A helical phenylalanine sat at the center of this site on a Vibrio putative sulphur relay protein, TusB/DsrH, with several side chains of the starting nanobody gathered around it. Nothing was measured in a lab: every structure and outcome here was computed.

Target sequence: MLHIIKTQSAIADAMSYVSDNDAILLVEDAVYVSNTEHSGFTHLSKSISQCYVLEADLNARGVVGFVNSNIQVVDFLGWVALTEQYQQSMTWE

Starting nanobody: ELQLVESGGGLVQAGGSLTVSCAASGRTISTDTWGWSRQAPGKERELVAVISSDGGTDYADTVKGRFTISRDNAKNTLYLQMNSLKPEDTAMYYCAAIVSGLNADSYWGQGTQVTVSG

Structure prediction before any mutation:
């Protein structure tokens, strides 16, 4: 399953439903959580290799330089590819 | 069902301007992420511009400063204004949207041809 997370407040709830075969995509204000120093980052730690973050939303917020190096940065076409790779997706906000 | 239809392509001389549009029907997508990509003959599809649900925009380096993405939520329509066009901008231009919900899906248009001569 692809979990699309739009807000910082939705991170904890979304991560409680993530399995080992899932992917996580951070978009909108959730992109702030990709910083290791963010208080919500610990929710991602066990699943860090499954985590993606949208470049466009990082650039819009000026935070691309703060993304943890183990989180995969994707553009819009990368987001489209994730929606094609996973049979189901869910949006958290 | 959501459909995306591009229009406004055509032949334009180098240095000219052109605006392409993508009309969405069947569903309102004002809170979703839209983008433009392009594919030149014999090349892979590349991202051109994206507008996020909160109105943030991003552009490929090759078009930054020349192209502007925008949307009109009342008309359910995405735009790409292209200025200072170059022969290398010649491509089929596709719009795409990712519609959020219980099952977020990607949707593509059929494309509109832009040809820059000169």
């Amino acid at each position: 399953m692809l979990h699309i997370i739009k807000t910082q407040s939705a991170i904890a709830d979304a991560m409680s439903y993530v399995s080992d075969n899932d992917a996580i995509l951070l978009v909108e204000d959730a992109v702030y959580v990709s910083n290791t120093e963010h208080s919500g980052f610990t929710h991602l730690s066990k699943s860090i290799s499954q985590c993606y973050v949208l470049e466009a939303d990082l650039n819009a917020r000026g935070v691309v330089g703060f993304v943890n190096s183990n989180i995969q940065v994707v553009d819009f076409l990368g987001w489209v590819a994730l929606t094609e790779q996973y049979q189901q997706s869910m949006t958290w906000e | 069902e959501l459909q995306l239809v591009e229009s406004g392509g055509g032949l334009v001389q180098a240095g000219g301007s052109l605006t392409v549009s993508c009309a969405a029907s069947g569903r309102t997508i004002s809170t979703d992420t839209w983008g433009w990509s392009r594919q030149a003959p014999g090349k892979e599809r590349e991202l051109v511009a994206v507008i996020s649900s909160d109105g943030g925009t991003d552009y490929a380096d090759t078009v930054k400063g020349r192209f502007t993405i925008s949307r009109d939520n009342a008309k359910n329509t995405l735009y790409l204004q292209m200025n200072s066009l170059k022969p290398e901008d010649t491509a089929m231009y596709y719009c795409a949207a990712i519609v959020s919900g219980l099952n977020a899906d990607s949707y593509w248009g059929q494309g509109t041809q832009v040809t820059v001569s000169g």

Numbering runs sequentially along each chain, not by an antibody scheme. The phenylalanine, target Phe76, formed a hydrophobic patch with Leu77, Trp79 and Val80. The binder covered it with Thr33 from CDR1, Val50 from CDR2, Ala96, Ile98 and Ser106 from CDR3, and framework residues Leu47 and Trp108. Each candidate was made from the best design so far, called the baseline.

## Candidate 1: positions 103 and 105

Changing asparagine 103 to threonine and aspartate 105 to arginine made the nanobody a better predicted binder than the start. Neither CDR3 residue had held a steady target contact. Afterwards Thr103 only grazed target Ser89 and Arg105 still had no steady partner, so the contacts explained little, and neither substitution could take the credit alone. Both were carried forward.

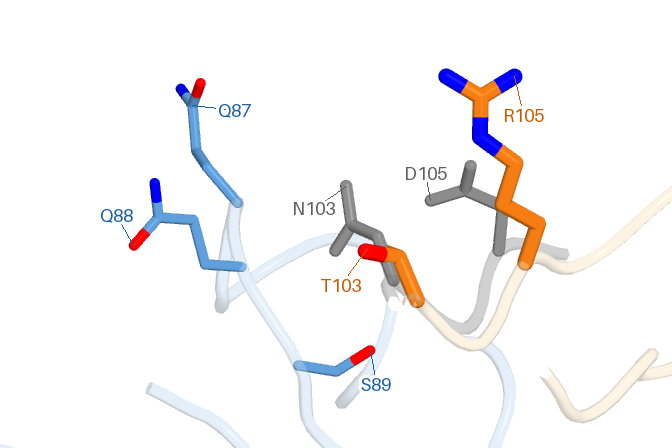
Asparagine 103 to threonine and aspartate 105 to arginine near target Gln87, Gln88 and Ser89, with old side chains gray, new ones orange and target residues blue. Only one of the repeated predictions is pictured each time, with dashes for its possible hydrogen bonds; only those that persist from model to model count as bonds in the text.

## Candidate 2: position 33

Threonine 33 to phenylalanine weakened the modelled association relative to the baseline. The threonine had rested against target Phe76 and Trp79. The ring kept both and reached Leu54 and Ala56, while binder Asp32 gained a salt bridge to target Lys6. Extra contacts need not mean a better fit, and the ring may have crowded this spot. Thr33 stayed.

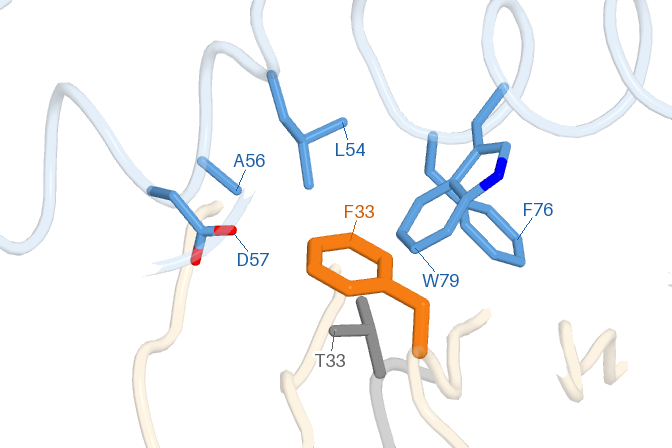
Threonine 33 to phenylalanine among target Leu54, Ala56, Phe76 and Trp79.

## Candidate 3: positions 101 and 106

In a word, the prediction for glycine 101 to asparagine with serine 106 to glutamine was neutral. Position 101 lost its backbone hydrogen bond to target Thr91, but binder Ser100 and Leu102 formed their own, perhaps compensating. Gln106 kept the serine's hydrogen bond to target Thr83 and leaned on Glu84 instead of Val80. Neither substitution was kept.

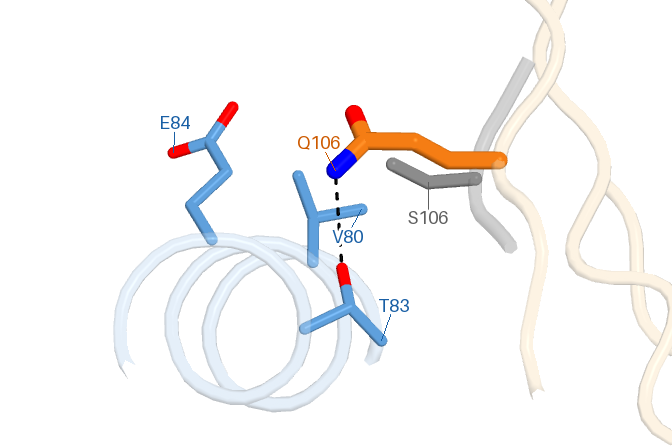
Serine 106 to glutamine beside target Val80, Thr83 and Glu84.

## Candidate 4: position 53

With serine 53 changed to isoleucine, the binder's predicted hold was weaker. This CDR2 serine had only brushed target Glu28 in the baseline, whereas isoleucine pressed against it. A hydrocarbon side chain can displace water from a carboxylate without offering a hydrogen bond in return, which may have been the cost. Ser53 stayed.

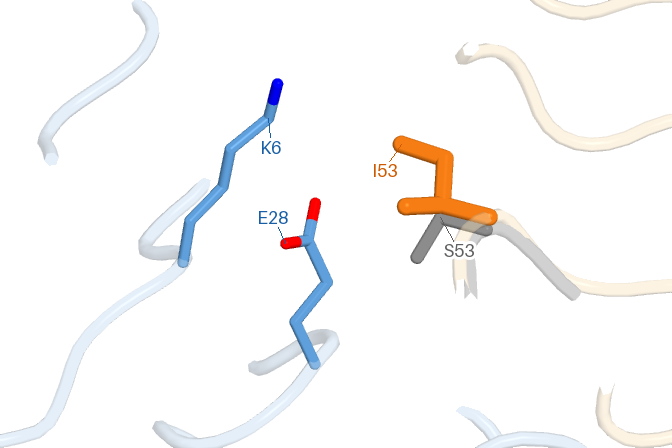
Serine 53 to isoleucine near target Lys6 and Glu28.

## Candidate 5: positions 98 and 100

Isoleucine 98 to tyrosine with serine 100 to leucine was strongly unfavorable for predicted binding. Ile98 had sat on target Phe76, Trp79 and Val80, and Ser100 against Thr91. The variant could not be placed reliably, leaving no new contacts to read. Tyrosine may have been too large for the patch, although this pair could not separate the two effects. Both were dropped.

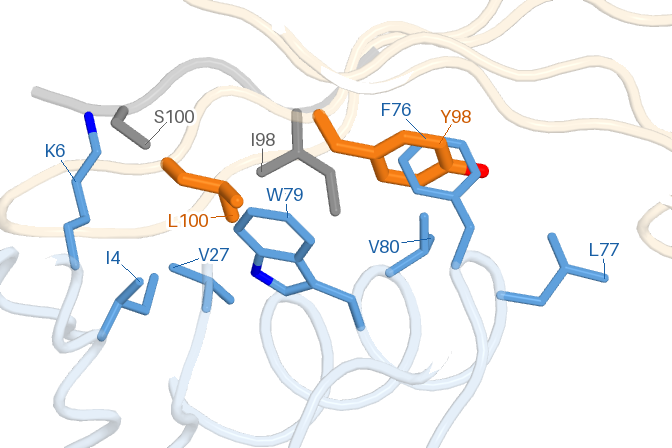
Isoleucine 98 to tyrosine and serine 100 to leucine, laid onto the baseline pose near target Ile4, Lys6, Phe76, Trp79 and Val80.

## Candidate 6: position 102

Leucine 102 to isoleucine gave a binder predicted to be about equivalent to the baseline. Leucine had skimmed target Ser89 and Met90, and isoleucine added only a faint touch on Thr91. Branching probably mattered little in so loose a contact, and the baseline stood.

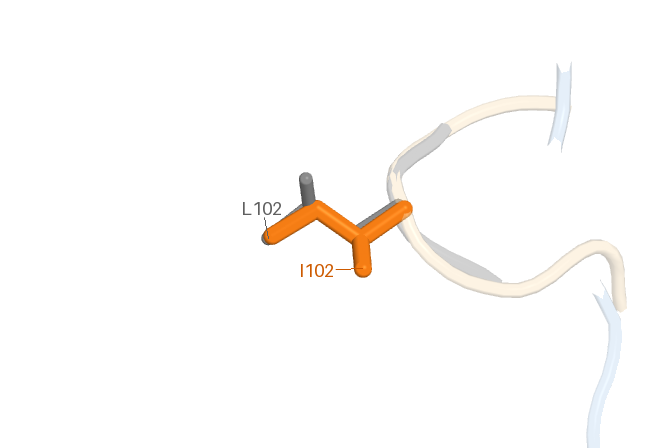
Leucine 102 to isoleucine, with no target residue close enough to draw.

## Candidate 7: position 52

Serine 52 to leucine strengthened the computed association. Serine had scarcely reached target Asp57, while leucine settled against Ala56, and binder Ser37 gained packing with target Leu77. Alanine's methyl group plausibly offered a small nonpolar surface that the longer CDR2 side chain could cover. Leu52 joined the baseline.

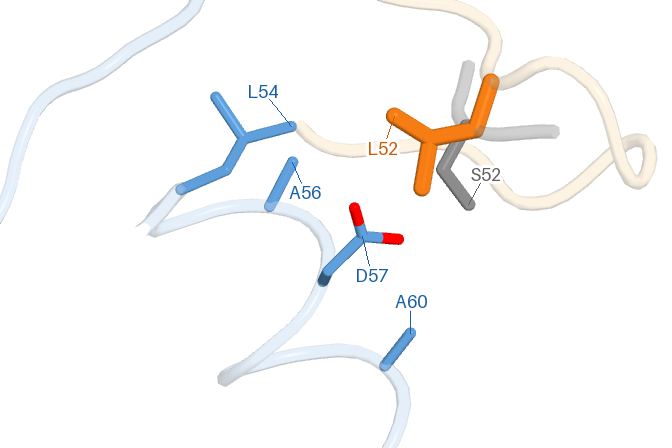
Serine 52 to leucine beside target Leu54, Ala56, Asp57 and Ala60.

## Candidate 8: position 106

Serine 106 to valine came out, in a word, neutral in the prediction. Valine gave up the hydrogen bond to target Thr83 but lay against Val80, Thr83 and Glu84, while binder Trp108 lost its packing with target Leu77. The gains and losses may have cancelled. Ser106 remained.

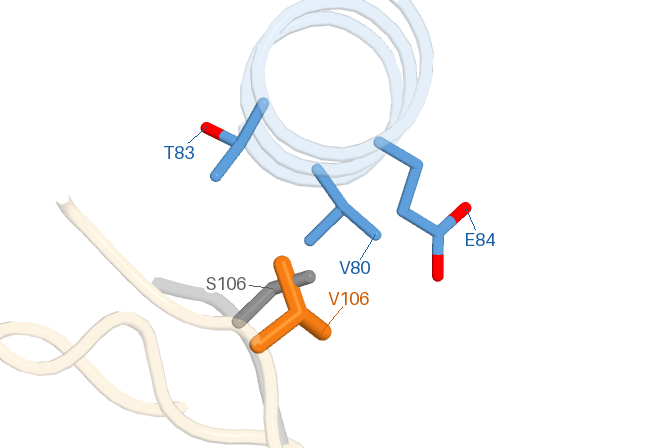
Serine 106 to valine with target Val80, Thr83 and Glu84.

## Candidate 9: position 101

In the glycine 101 to tyrosine variant, the modelled hold was essentially unchanged. Glycine's backbone hydrogen bond to target Thr91 gave way to a glancing contact with Glu93. Binder Ser100 picked up hydrogen bonds to target Lys6 and Thr91, again suggesting that the loop could redistribute its bonds. Gly101 was retained.

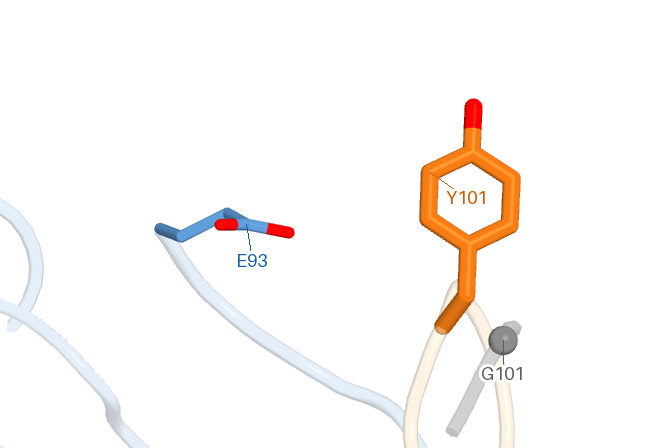
Glycine 101 to tyrosine near target Glu93.

## Candidate 10: positions 98 and 102

Isoleucine 98 to tyrosine with leucine 102 to threonine was highly unfavorable for computed binding. Ile98 had engaged target Phe76, Trp79, Val80 and Thr83, whereas Leu102 had only skirted Ser89 through Thr91. No dependable bound arrangement emerged. Tyr98, shared with candidate 5, was the likelier culprit, though neither candidate isolated it. The baseline stood.

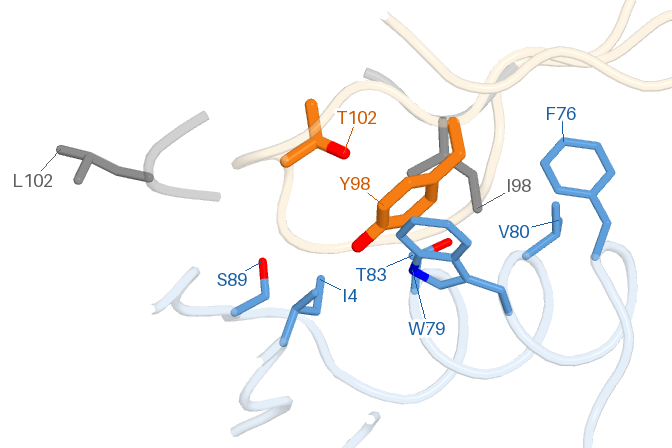
Isoleucine 98 to tyrosine and leucine 102 to threonine, overlaid on the baseline pose with target Phe76, Trp79, Val80, Thr83 and Ser89.

## Candidate 11: position 102

Leucine 102 to aspartate made a better predicted binder. Leucine's light contacts with target Ser89, Met90 and Thr91 shrank to a touch on Ser89, but neighboring binder Thr103 now packed against that serine. Aspartate may have suited a largely exposed position better than leucine or isoleucine, letting the loop settle. Asp102 was carried forward.

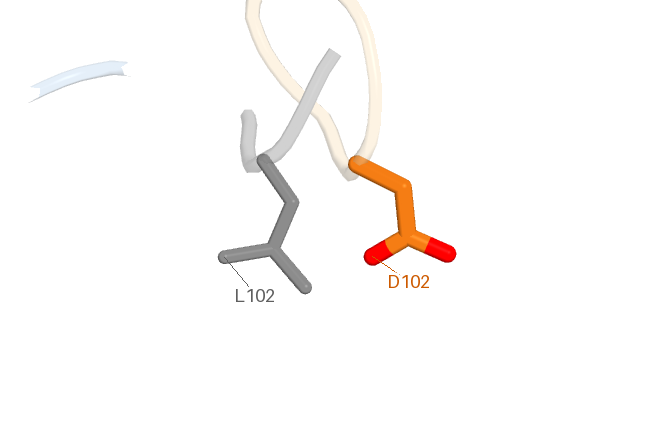
Leucine 102 to aspartate, with no target residue near enough to show.

## Candidate 12: position 52

Leucine 52 to phenylalanine weakened the predicted association. The ring extended beyond target Ala56 to Leu54 and Trp79. Meanwhile binder Thr33 lost its contact with Trp79, binder Asp58 lost its hydrogen bond to target Asn59, and binder Asp54 came near the like-charged target Asp57. The rigid ring seemed to gain its contacts at its neighbors' expense. Leu52 stayed.

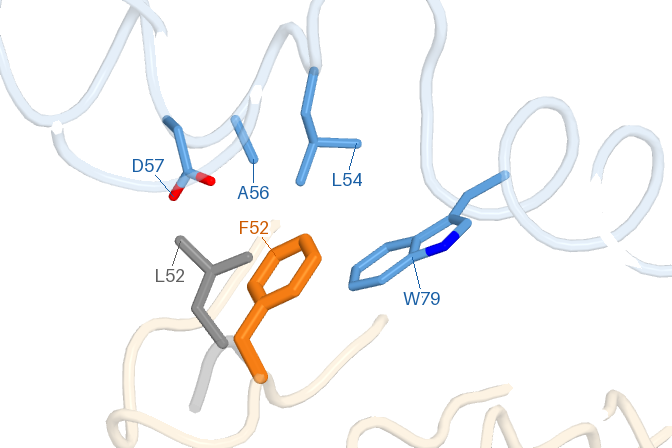
Leucine 52 to phenylalanine among target Leu54, Ala56, Asp57 and Trp79.

## Candidate 13: position 98

For isoleucine 98 to leucine, the short verdict on predicted binding was much worse. Both isomers contacted target Phe76, Trp79, Val80 and Thr83. Elsewhere, binder Thr103 lost its packing with target Gln88 and Ser89, and binder Asp54 approached target Asp57. The local contacts did not explain so large a drop, though isoleucine's branch near the backbone may have helped position CDR3. Ile98 was retained.

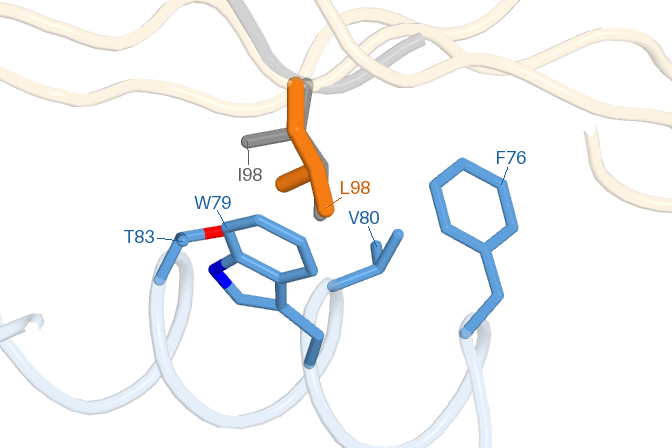
Isoleucine 98 to leucine against target Phe76, Trp79, Val80 and Thr83.

## Candidate 14: positions 33 and 35

With threonine 33 to aspartate and glycine 35 to tryptophan, the expected hold was far weaker. Thr33 had lain against target Phe76 and Trp79, with Gly35 just reaching Phe76, and the variant had no trustworthy placement. Burying a charge, forcing in a large ring, or both could have been responsible. Neither CDR1 substitution was kept.

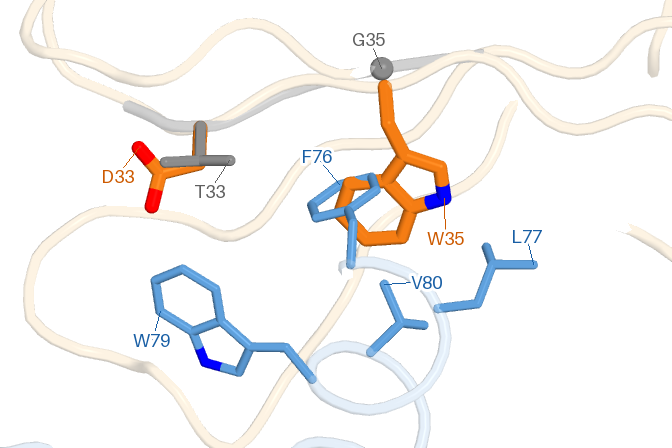
Threonine 33 to aspartate and glycine 35 to tryptophan, superimposed on the baseline pose by target Phe76, Leu77, Trp79 and Val80.

## Candidate 15: position 100

Serine 100 to leucine was favorable for predicted binding. A marginal contact with target Lys6 became light contacts with Ile4, Trp79 and Thr91, although binder Thr103 lost its packing with target Ser89. Leucine may have extended the hydrophobic coverage at the patch's edge. Its success alone, albeit on a newer baseline, pointed further to Tyr98 as the trouble in candidate 5. Leu100 was carried forward.

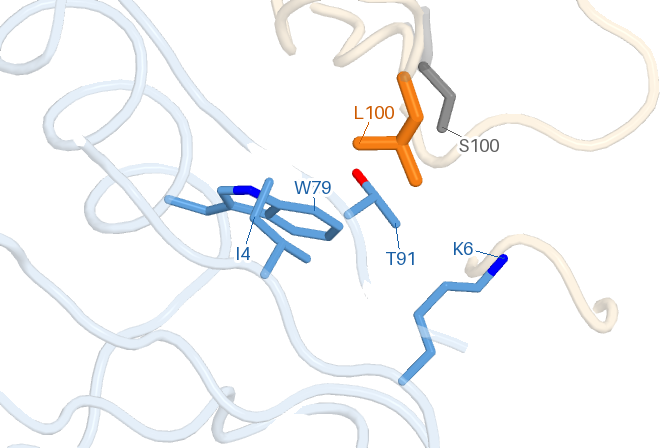
Serine 100 to leucine near target Ile4, Lys6, Trp79 and Thr91.

## Candidate 16: position 52

Leucine 52 to methionine produced a roughly equivalent binder in the prediction. Methionine kept the contact with target Ala56 and traded Asp57 for Leu54. Its flexible chain apparently fitted where phenylalanine's ring had not. Leu52 remained.

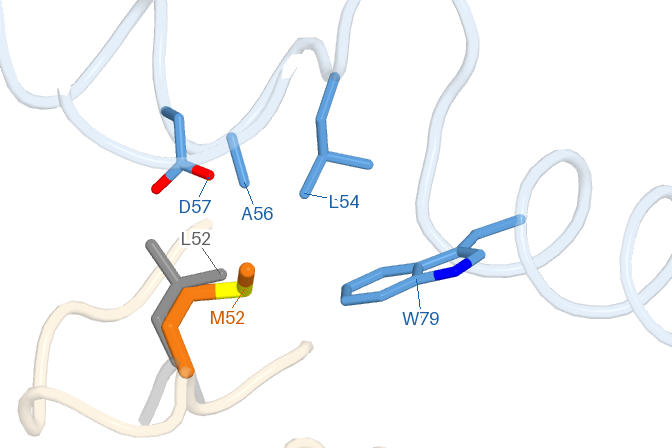
Leucine 52 to methionine beside target Leu54, Ala56, Asp57 and Trp79.

## What the predictions favored

The best design was candidate 15: ELQLVESGGGLVQAGGSLTVSCAASGRTISTDTWGWSRQAPGKERELVAVILSDGGTDYADTVKGRFTISRDNAKNTLYLQMNSLKPEDTAMYYCAAIVLGDTARSYWGQGTQVTVSG

It carried serine 52 to leucine, serine 100 to leucine, leucine 102 to aspartate, asparagine 103 to threonine and aspartate 105 to arginine. It was predicted to bind far better than the start, with a confidently modelled interface.

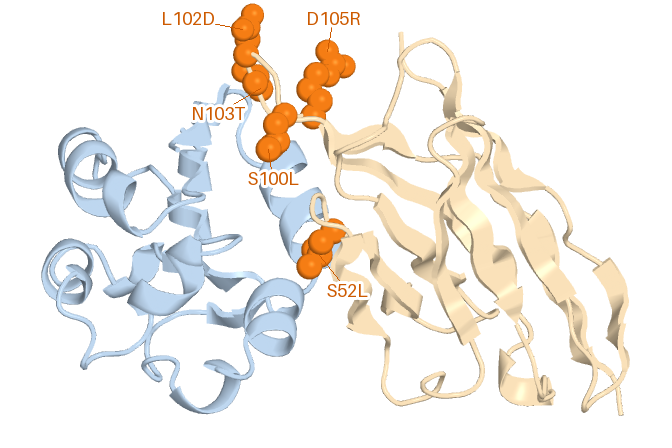
The final complex, with the target pale blue, the binder pale orange and side chains that differ from the start as orange spheres.

The predictions favored a closely fitted cover over target Phe76, Leu77, Trp79 and Val80. On the binder, that meant isoleucine specifically at 98 and a compact threonine at 33, supported by Ser37, Leu47, Val50, Ala96 and Trp108, which were never varied. Around this core, they favored leucine or methionine at 52 against target Ala56, leucine at 100, and aspartate at the loosely contacting 102. Thr103 and Arg105 were tested only as a pair, and positions 101 and 106 tolerated change without benefit.

The things to avoid, by these predictions, were aromatic rings at binder positions 33 and 52, leucine and probably tyrosine at 98, isoleucine at 53 beside target Glu28, and aspartate at 33 combined with tryptophan at 35.